Shaping a nanobody against a PilZ domain-containing protein

The starting design is a nanobody of 113 residues, and it has no reliably modelled position on its target, a PilZ domain-containing protein from an Acidobacteriota bacterium.

Target sequence: MQLPEYGEWNDPISTRRSKRIETDVLIEVRGEDFAYAGETVRVSLHGALIRTSAPLQLGTPVTVYVHRTGKSAQAHIVSVVHDTGSRYGIELDHPSNIWGVTATPVDWKVC

Starting nanobody: DVQLQASGGGSVQAGGSLRLSCVASQNVFSTGAAGWYRQVPGSQRERVALIFNRRIDYAGSVEGRFTISRDNAKNSIYLQMNNLKPEDSAVYYCRALGRGDYWGQGTQVTVSS

This is the structural model for those sequences.
């Protein structure tokens, strides 16, 4: 099985910025001229793997709004998973726990 | 052009029930998120219930009392509102969020003590 191999989602432990937690959180992905619903698959302090029907491209700036917490953050697309055509890796412009994970890994506090 | 038409509001005594309906002019509820929001004058709209794929997410203040449902064959969503309280009084708006972001015109719900 092949996953996106670059960035926070496949980093070796020595280069990992933050641990990934599997959590399914409802989000909105918004750009200048669009707004789409989505959900997370995995999250970290630095970003997320998300599922959405939005046709996003690498580098696209988006605002991610998290329904559970009411928090928003600026992000951009860093990977596209083409095997389904609906999953994207995103990186938050500023590391943050917008996701509402309460039992956070230790390394979520070192960024 | 997508039109969402909300209906089913009205006046009811506390403890009562109402069922809201929202009909879309196009198939917009099956391909994205669909939900209900409410607004009291002078406040921001707040999420009441949202359905996306198999997930349903309720505001804590309504969980256990309200139920959202979707009928894709009728391009409709519904909100069953039970055990209504005066603090549930608001204009209720339906929303479809997918390729676009569409809102209904609202339907007034008034719950008296």

All structures and effects on binding described here are computed, not measured. Residues are numbered sequentially along each chain, without an antibody numbering scheme. Mutations are always in the nanobody, and each is made on the parent, meaning the best design so far.

What happens when G98Y gives a CDR3 glycine an aromatic side chain?

Prediction: G98Y is beneficial. The starting design has no settled pose, whereas this one docks with Y98 against target Y36. Glycine is flexible and has no side chain to offer, so tyrosine may both steady the loop and supply a surface for the target's ring to rest on. This design becomes the parent.

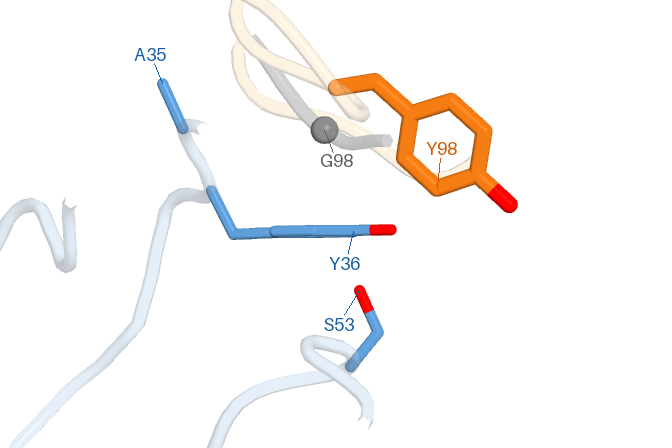
G98Y near target A35, Y36 and S53, with the old residue in gray, the new side chain in orange and the target's residues in blue. Here and below, any dashes link polar atoms that lie close in one sampled model; the description keeps to bonds found in a majority of the models.

How does the design respond to L97P, next door in CDR3?

Prediction: L97P is very harmful. In the parent, L97 lies against target E28, A35, Y36 and A37, but with proline the nanobody cannot be placed with confidence. Proline shortens the side chain, restricts the backbone and removes its amide hydrogen, any of which could spoil the fit against these strand residues.

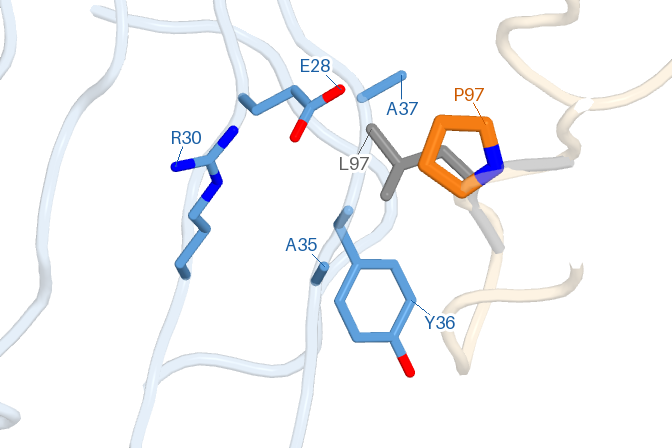
L97P with target E28, R30, A35, Y36 and A37.

What does R99Y, a second tyrosine at this spot in CDR3, do?

Prediction: The mutation is strongly deleterious. R99 makes a backbone-to-backbone hydrogen bond with target A35 and rests against target Y36, while the tyrosine design has no dependable pose. Tyrosine could in principle make the same backbone bond, so the contacts do not fully explain the loss. Its rigid ring may fit poorly where arginine can bend.

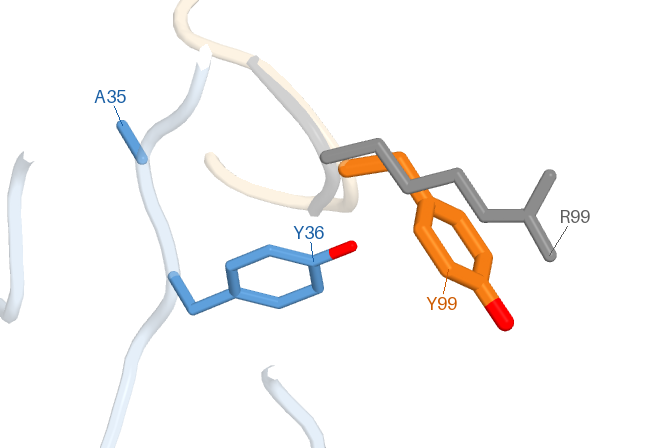
R99Y with target A35 and Y36.

What follows from Y98E, which puts an acid at this CDR3 position?

Prediction: Y98E is harmful. The tyrosine's packing on target Y36 gives way to a glutamate that only grazes target A35 and Y36. Since glycine also does worse here, the broad ring is probably what matters. The parent keeps Y98.

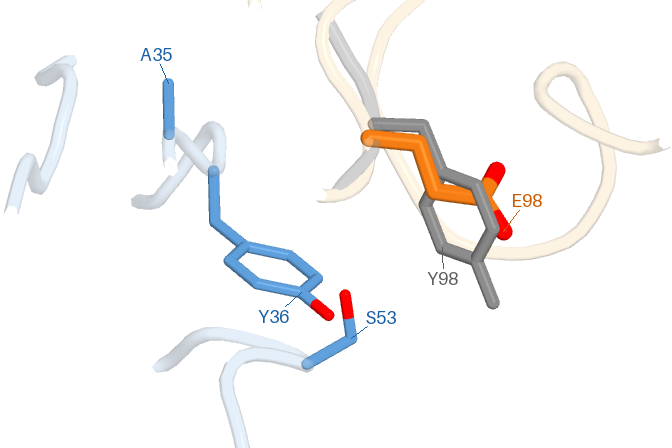
Y98E with target A35, Y36 and S53.

How does N53D, in CDR2, affect the design?

Prediction: The effect is neutral. N53 only brushes target E39, and aspartate places a negative charge near that acid. Nanobody D101 also comes close to another acid, target E28. Neither pairing carries a clear cost, perhaps because water can screen charges at the rim of an interface. The mutation is not kept.

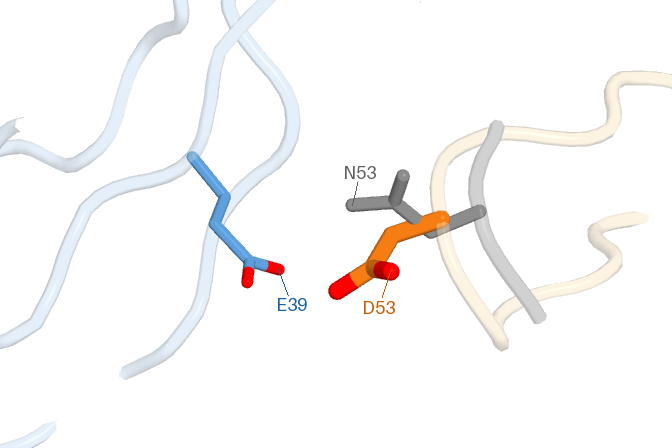
N53D with target E39.

What comes of enlarging a CDR1 side chain with A33L?

Prediction: A33L is highly beneficial. Alanine hardly reaches target A37, whereas leucine packs against both target L26 and A37. The longer side chain probably fills a gap and shields this nonpolar patch from water. The parent now carries A33L/G98Y.

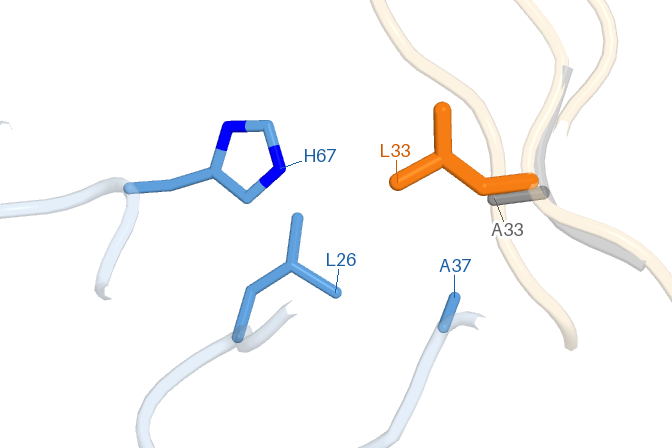
A33L with target L26, A37 and H67.

What about a positive charge in CDR2, through N53R?

Prediction: N53R makes no real difference. In the current parent, N53 has no lasting contact with the target, and arginine merely skims target E39 and R51 without forming a salt bridge. With both charges tolerated and neither rewarded, position 53 appears peripheral. Asparagine stays.

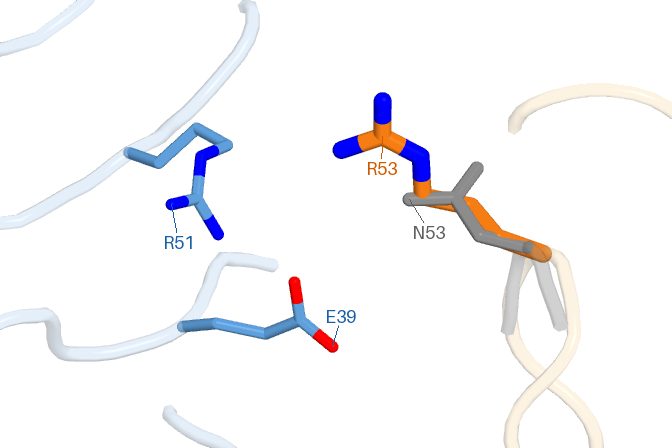
N53R with target E39 and R51.

What is the effect of F52Y, which adds a hydroxyl to a CDR2 ring?

Prediction: F52Y is harmless but brings no gain. Both rings cover target L26, A37, G38 and E39, and tyrosine adds a hydrogen bond to the backbone of target A37. That bond may only repay the cost of taking the hydroxyl out of water, leaving the shared ring to do the work. The parent retains F52.

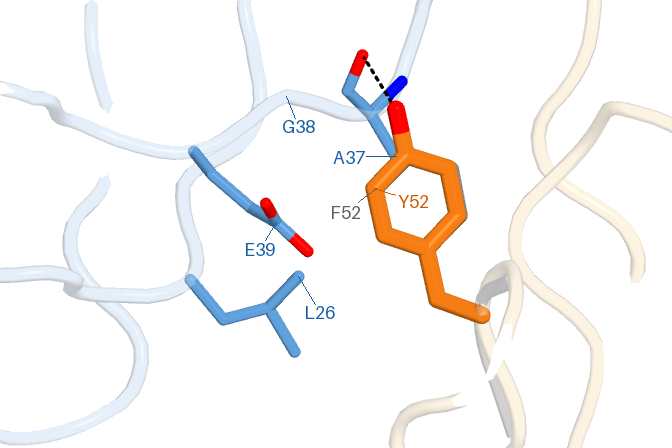
F52Y with target L26, A37, G38 and E39.

How does R55L, a swap from charged to nonpolar in CDR2, fare?

Prediction: This mutation is deleterious. R55 forms salt bridges with target D24 and E39, hydrogen bonds to the backbone of that same D24, and lies against target L26. Leucine still touches both acids but cannot pair with their charges, which likely accounts for much of the loss. Elsewhere, nanobody L33 gains contact with target H67, while Y98 comes off target Y36 and D101 stops packing on target R30.

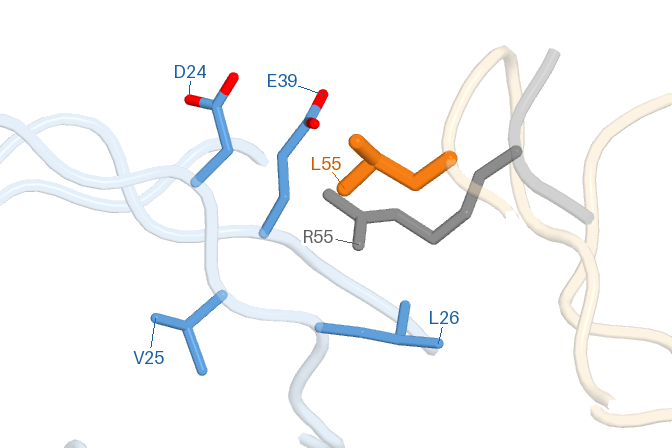
R55L with target D24, V25, L26 and E39.

What happens if L97M places another nonpolar side chain in CDR3?

Prediction: L97M is severely deleterious. Methionine keeps leucine's contacts with target E28, A35 and Y36 but loses target A37. New packing of nanobody L33 on target H67 and nanobody L50 on target L26 does not compensate. The contact changes look small for so large a drop, though they suggest that leucine's branched shape matters beyond its greasiness.

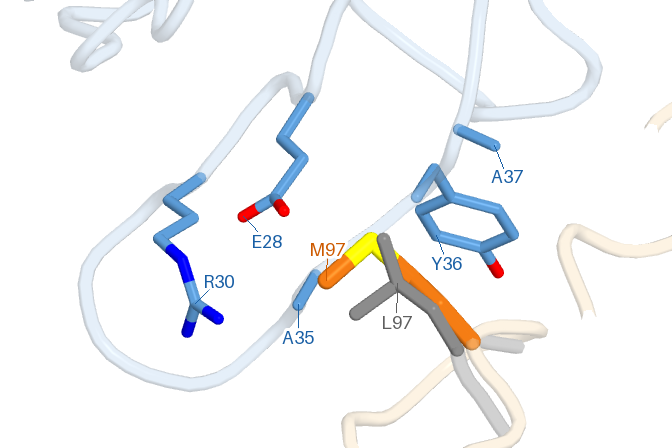
L97M with target E28, R30, A35, Y36 and A37.

What does L50S, a smaller and more polar residue in CDR2, do?

Prediction: The change is neutral. L50 makes only glancing contact with target L26 and H67, and serine makes no steady contact, so there seems to be little to lose. Nanobody R47 picks up a hydrogen bond to target H67, while L33 slips off target A37. The parent is unchanged.

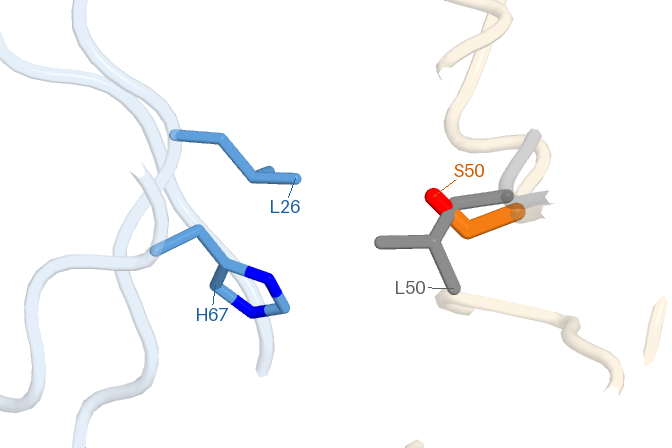
L50S with target L26 and H67.

How does the design take an aromatic ring in CDR3 with L97Y?

Prediction: L97Y does great harm. Leucine's packing on target E28, A35, Y36 and A37 is replaced by an uncertain pose for the whole nanobody. Tyrosine may be too bulky and flat for a space that seems to fit leucine closely.

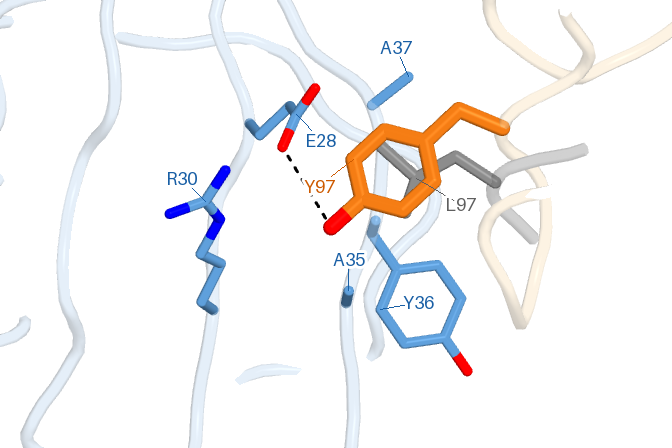
L97Y with target E28, R30, A35, Y36 and A37.

And L97K, which brings a positive charge to the same CDR3 site?

Prediction: L97K is also very harmful. Although target E28 is among leucine's neighbours and could in principle pair with lysine, no reliable pose emerges. Burying a charge beside target A35, Y36 and A37 may be costly. Taken with proline, methionine and tyrosine, the result points to a need for both nonpolar character and a particular shape.

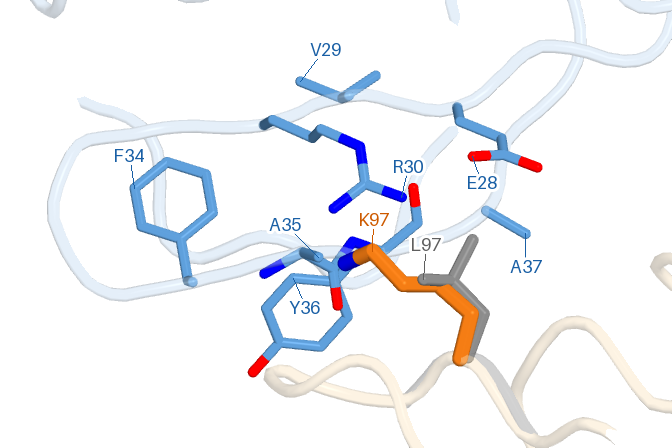
L97K, overlaid on the parent's pose, with target E28, V29, R30, F34, A35, Y36 and A37.

What results from R55K, an exchange of one basic residue for another in CDR2?

Prediction: R55K is strongly deleterious. Lysine preserves the salt bridge and backbone hydrogen bond with target D24 and the packing on target L26. However, it loses the bridge to target E39 and sits near the like charge of target R68. Nanobody L33 moves from target L26 to H67, and R47 bonds to that histidine's backbone. In CDR3, Y98 leaves target Y36 and R99 loses its backbone bond to target A35.

Arginine's broad charged tip can span both acids, which neither replacement does. The nearby positive charge and the wider disturbance may explain why lysine costs more than leucine.

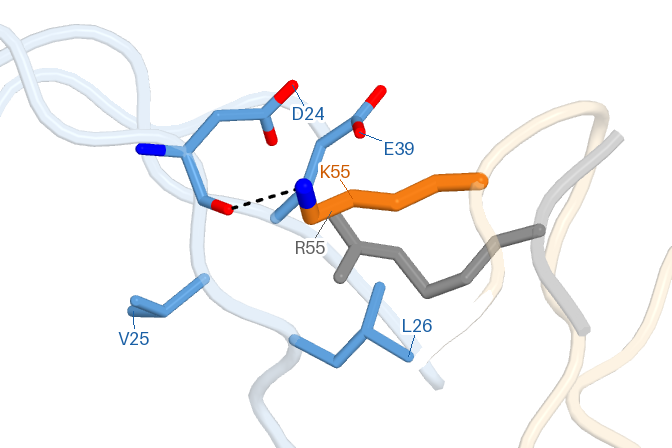
R55K with target D24, V25, L26 and E39.

What happens when D101A removes a negative charge from CDR3?

Prediction: D101A is very harmful. D101 lies against target R30 and forms a salt bridge with it, while alanine just grazes target A35. That bridge apparently outweighs the aspartate's closeness to the acidic target E28. Nanobody L33, Y37 and R47 all gain contacts with target H67, but Y98 loses target Y36, suggesting that the nanobody shifts once CDR3 is released.

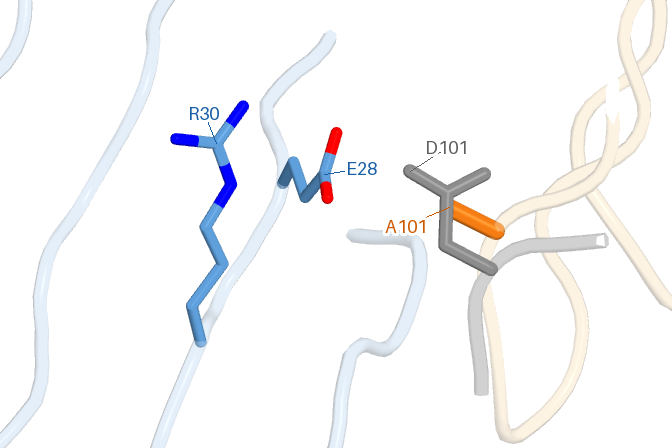
D101A with target E28 and R30.

How does L33I, which moves the branch point of a CDR1 side chain, compare?

Prediction: L33I is harmful. Isoleucine keeps target L26 and A37 and also reaches target E28 and H67, and nanobody L50 gains target L26. Yet Y98 no longer packs on target Y36. Branching next to the backbone may nudge the nanobody into a poorer overall fit, despite the broader local contact. Leucine stays.

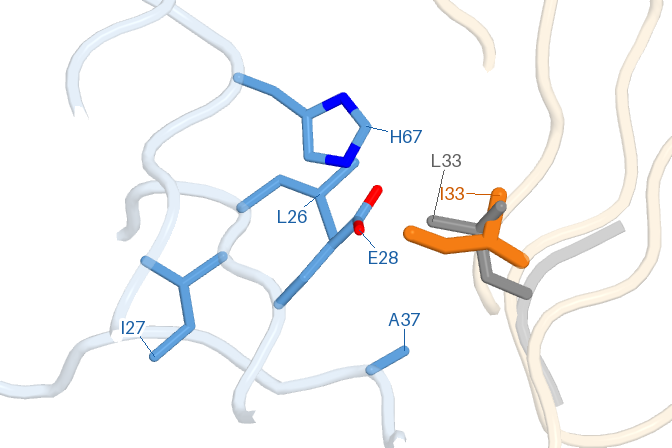
L33I with target L26, I27, E28, A37 and H67.

What about D101T, a polar but uncharged residue in CDR3?

Prediction: The mutation is deleterious, though less so than alanine. Threonine gives up the salt bridge to target R30 and finds no stable partner. Nanobody L33 gains packing on target H67 and R55 on target D24, while Y98 again loses target Y36. Both replacements suggest that the negative charge matters, but the contacts do not explain why threonine is the milder one.

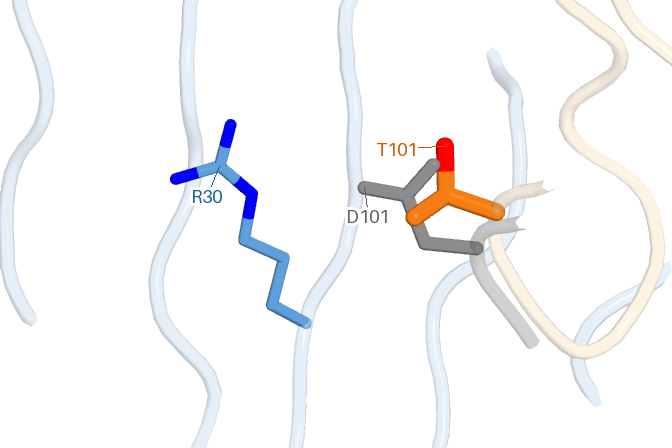
D101T with target R30.

What does D57I, a change from acidic to nonpolar in CDR2, do?

Prediction: D57I is helpful. Aspartate has no persistent contact with the target, whereas isoleucine packs on target L26, joining nanobody L33, F52 and R55 around it. Framework residue R47 also gains hydrogen bonds to the side chain and backbone of target H67. Fuller burial of the target's leucine is a likely reason for the gain, and the mutation is kept.

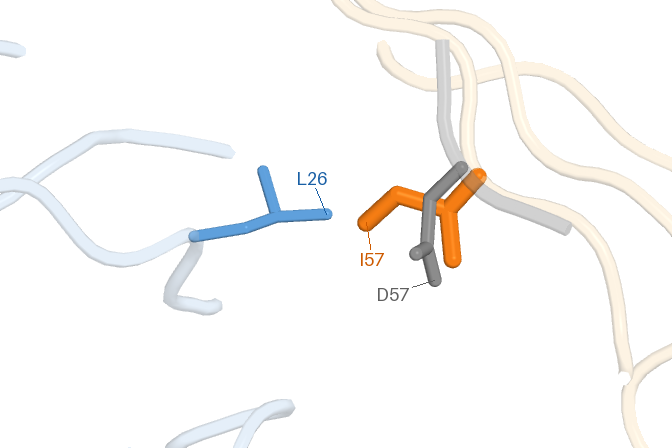
D57I with target L26.

The best design overall carries A33L/D57I/G98Y. It has a confidently modelled interface and is predicted to bind far better than the starting nanobody.

Final nanobody: DVQLQASGGGSVQAGGSLRLSCVASQNVFSTGLAGWYRQVPGSQRERVALIFNRRIIYAGSVEGRFTISRDNAKNSIYLQMNNLKPEDSAVYYCRALYRGDYWGQGTQVTVSS

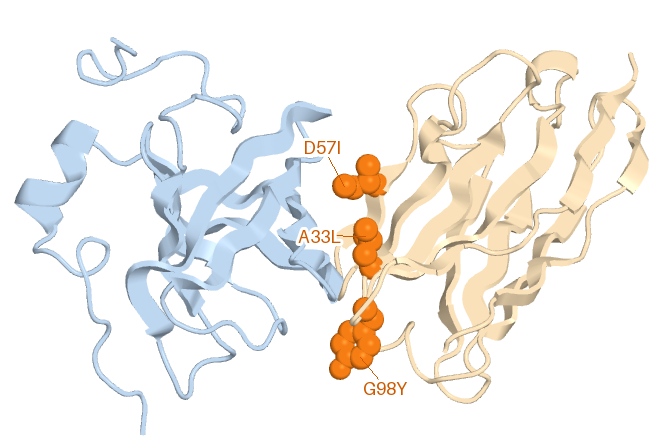
The whole final complex, with the target in pale blue, the nanobody in pale orange and the side chains that differ from the start as orange spheres.

On this mostly strand-built surface, the predictions favor nonpolar cover for target L26, with leucine at nanobody position 33, an aromatic ring at 52 and isoleucine at 57. In CDR3 they favor leucine at 97, tyrosine at 98 against target Y36, and arginine at 99, whose backbone joins that of G100 in bonding to target A35. They also favor matched charges around this packing, with arginine at 55 bridging target D24 and E39 and aspartate at 101 meeting target R30. Nanobody R95 pairs with target E28 and R47 bonds to target H67, though neither is tested by mutation.

Positions 50 and 53 tolerate the changes tried. The predictions argue against replacing L97, putting tyrosine at 99 or an acid at 98, and removing the charge at 55 or 101. Even close substitutes, such as lysine for R55 or isoleucine for L33, are best avoided, and added contacts are not expected to help when they come at the expense of CDR3's hold on the target.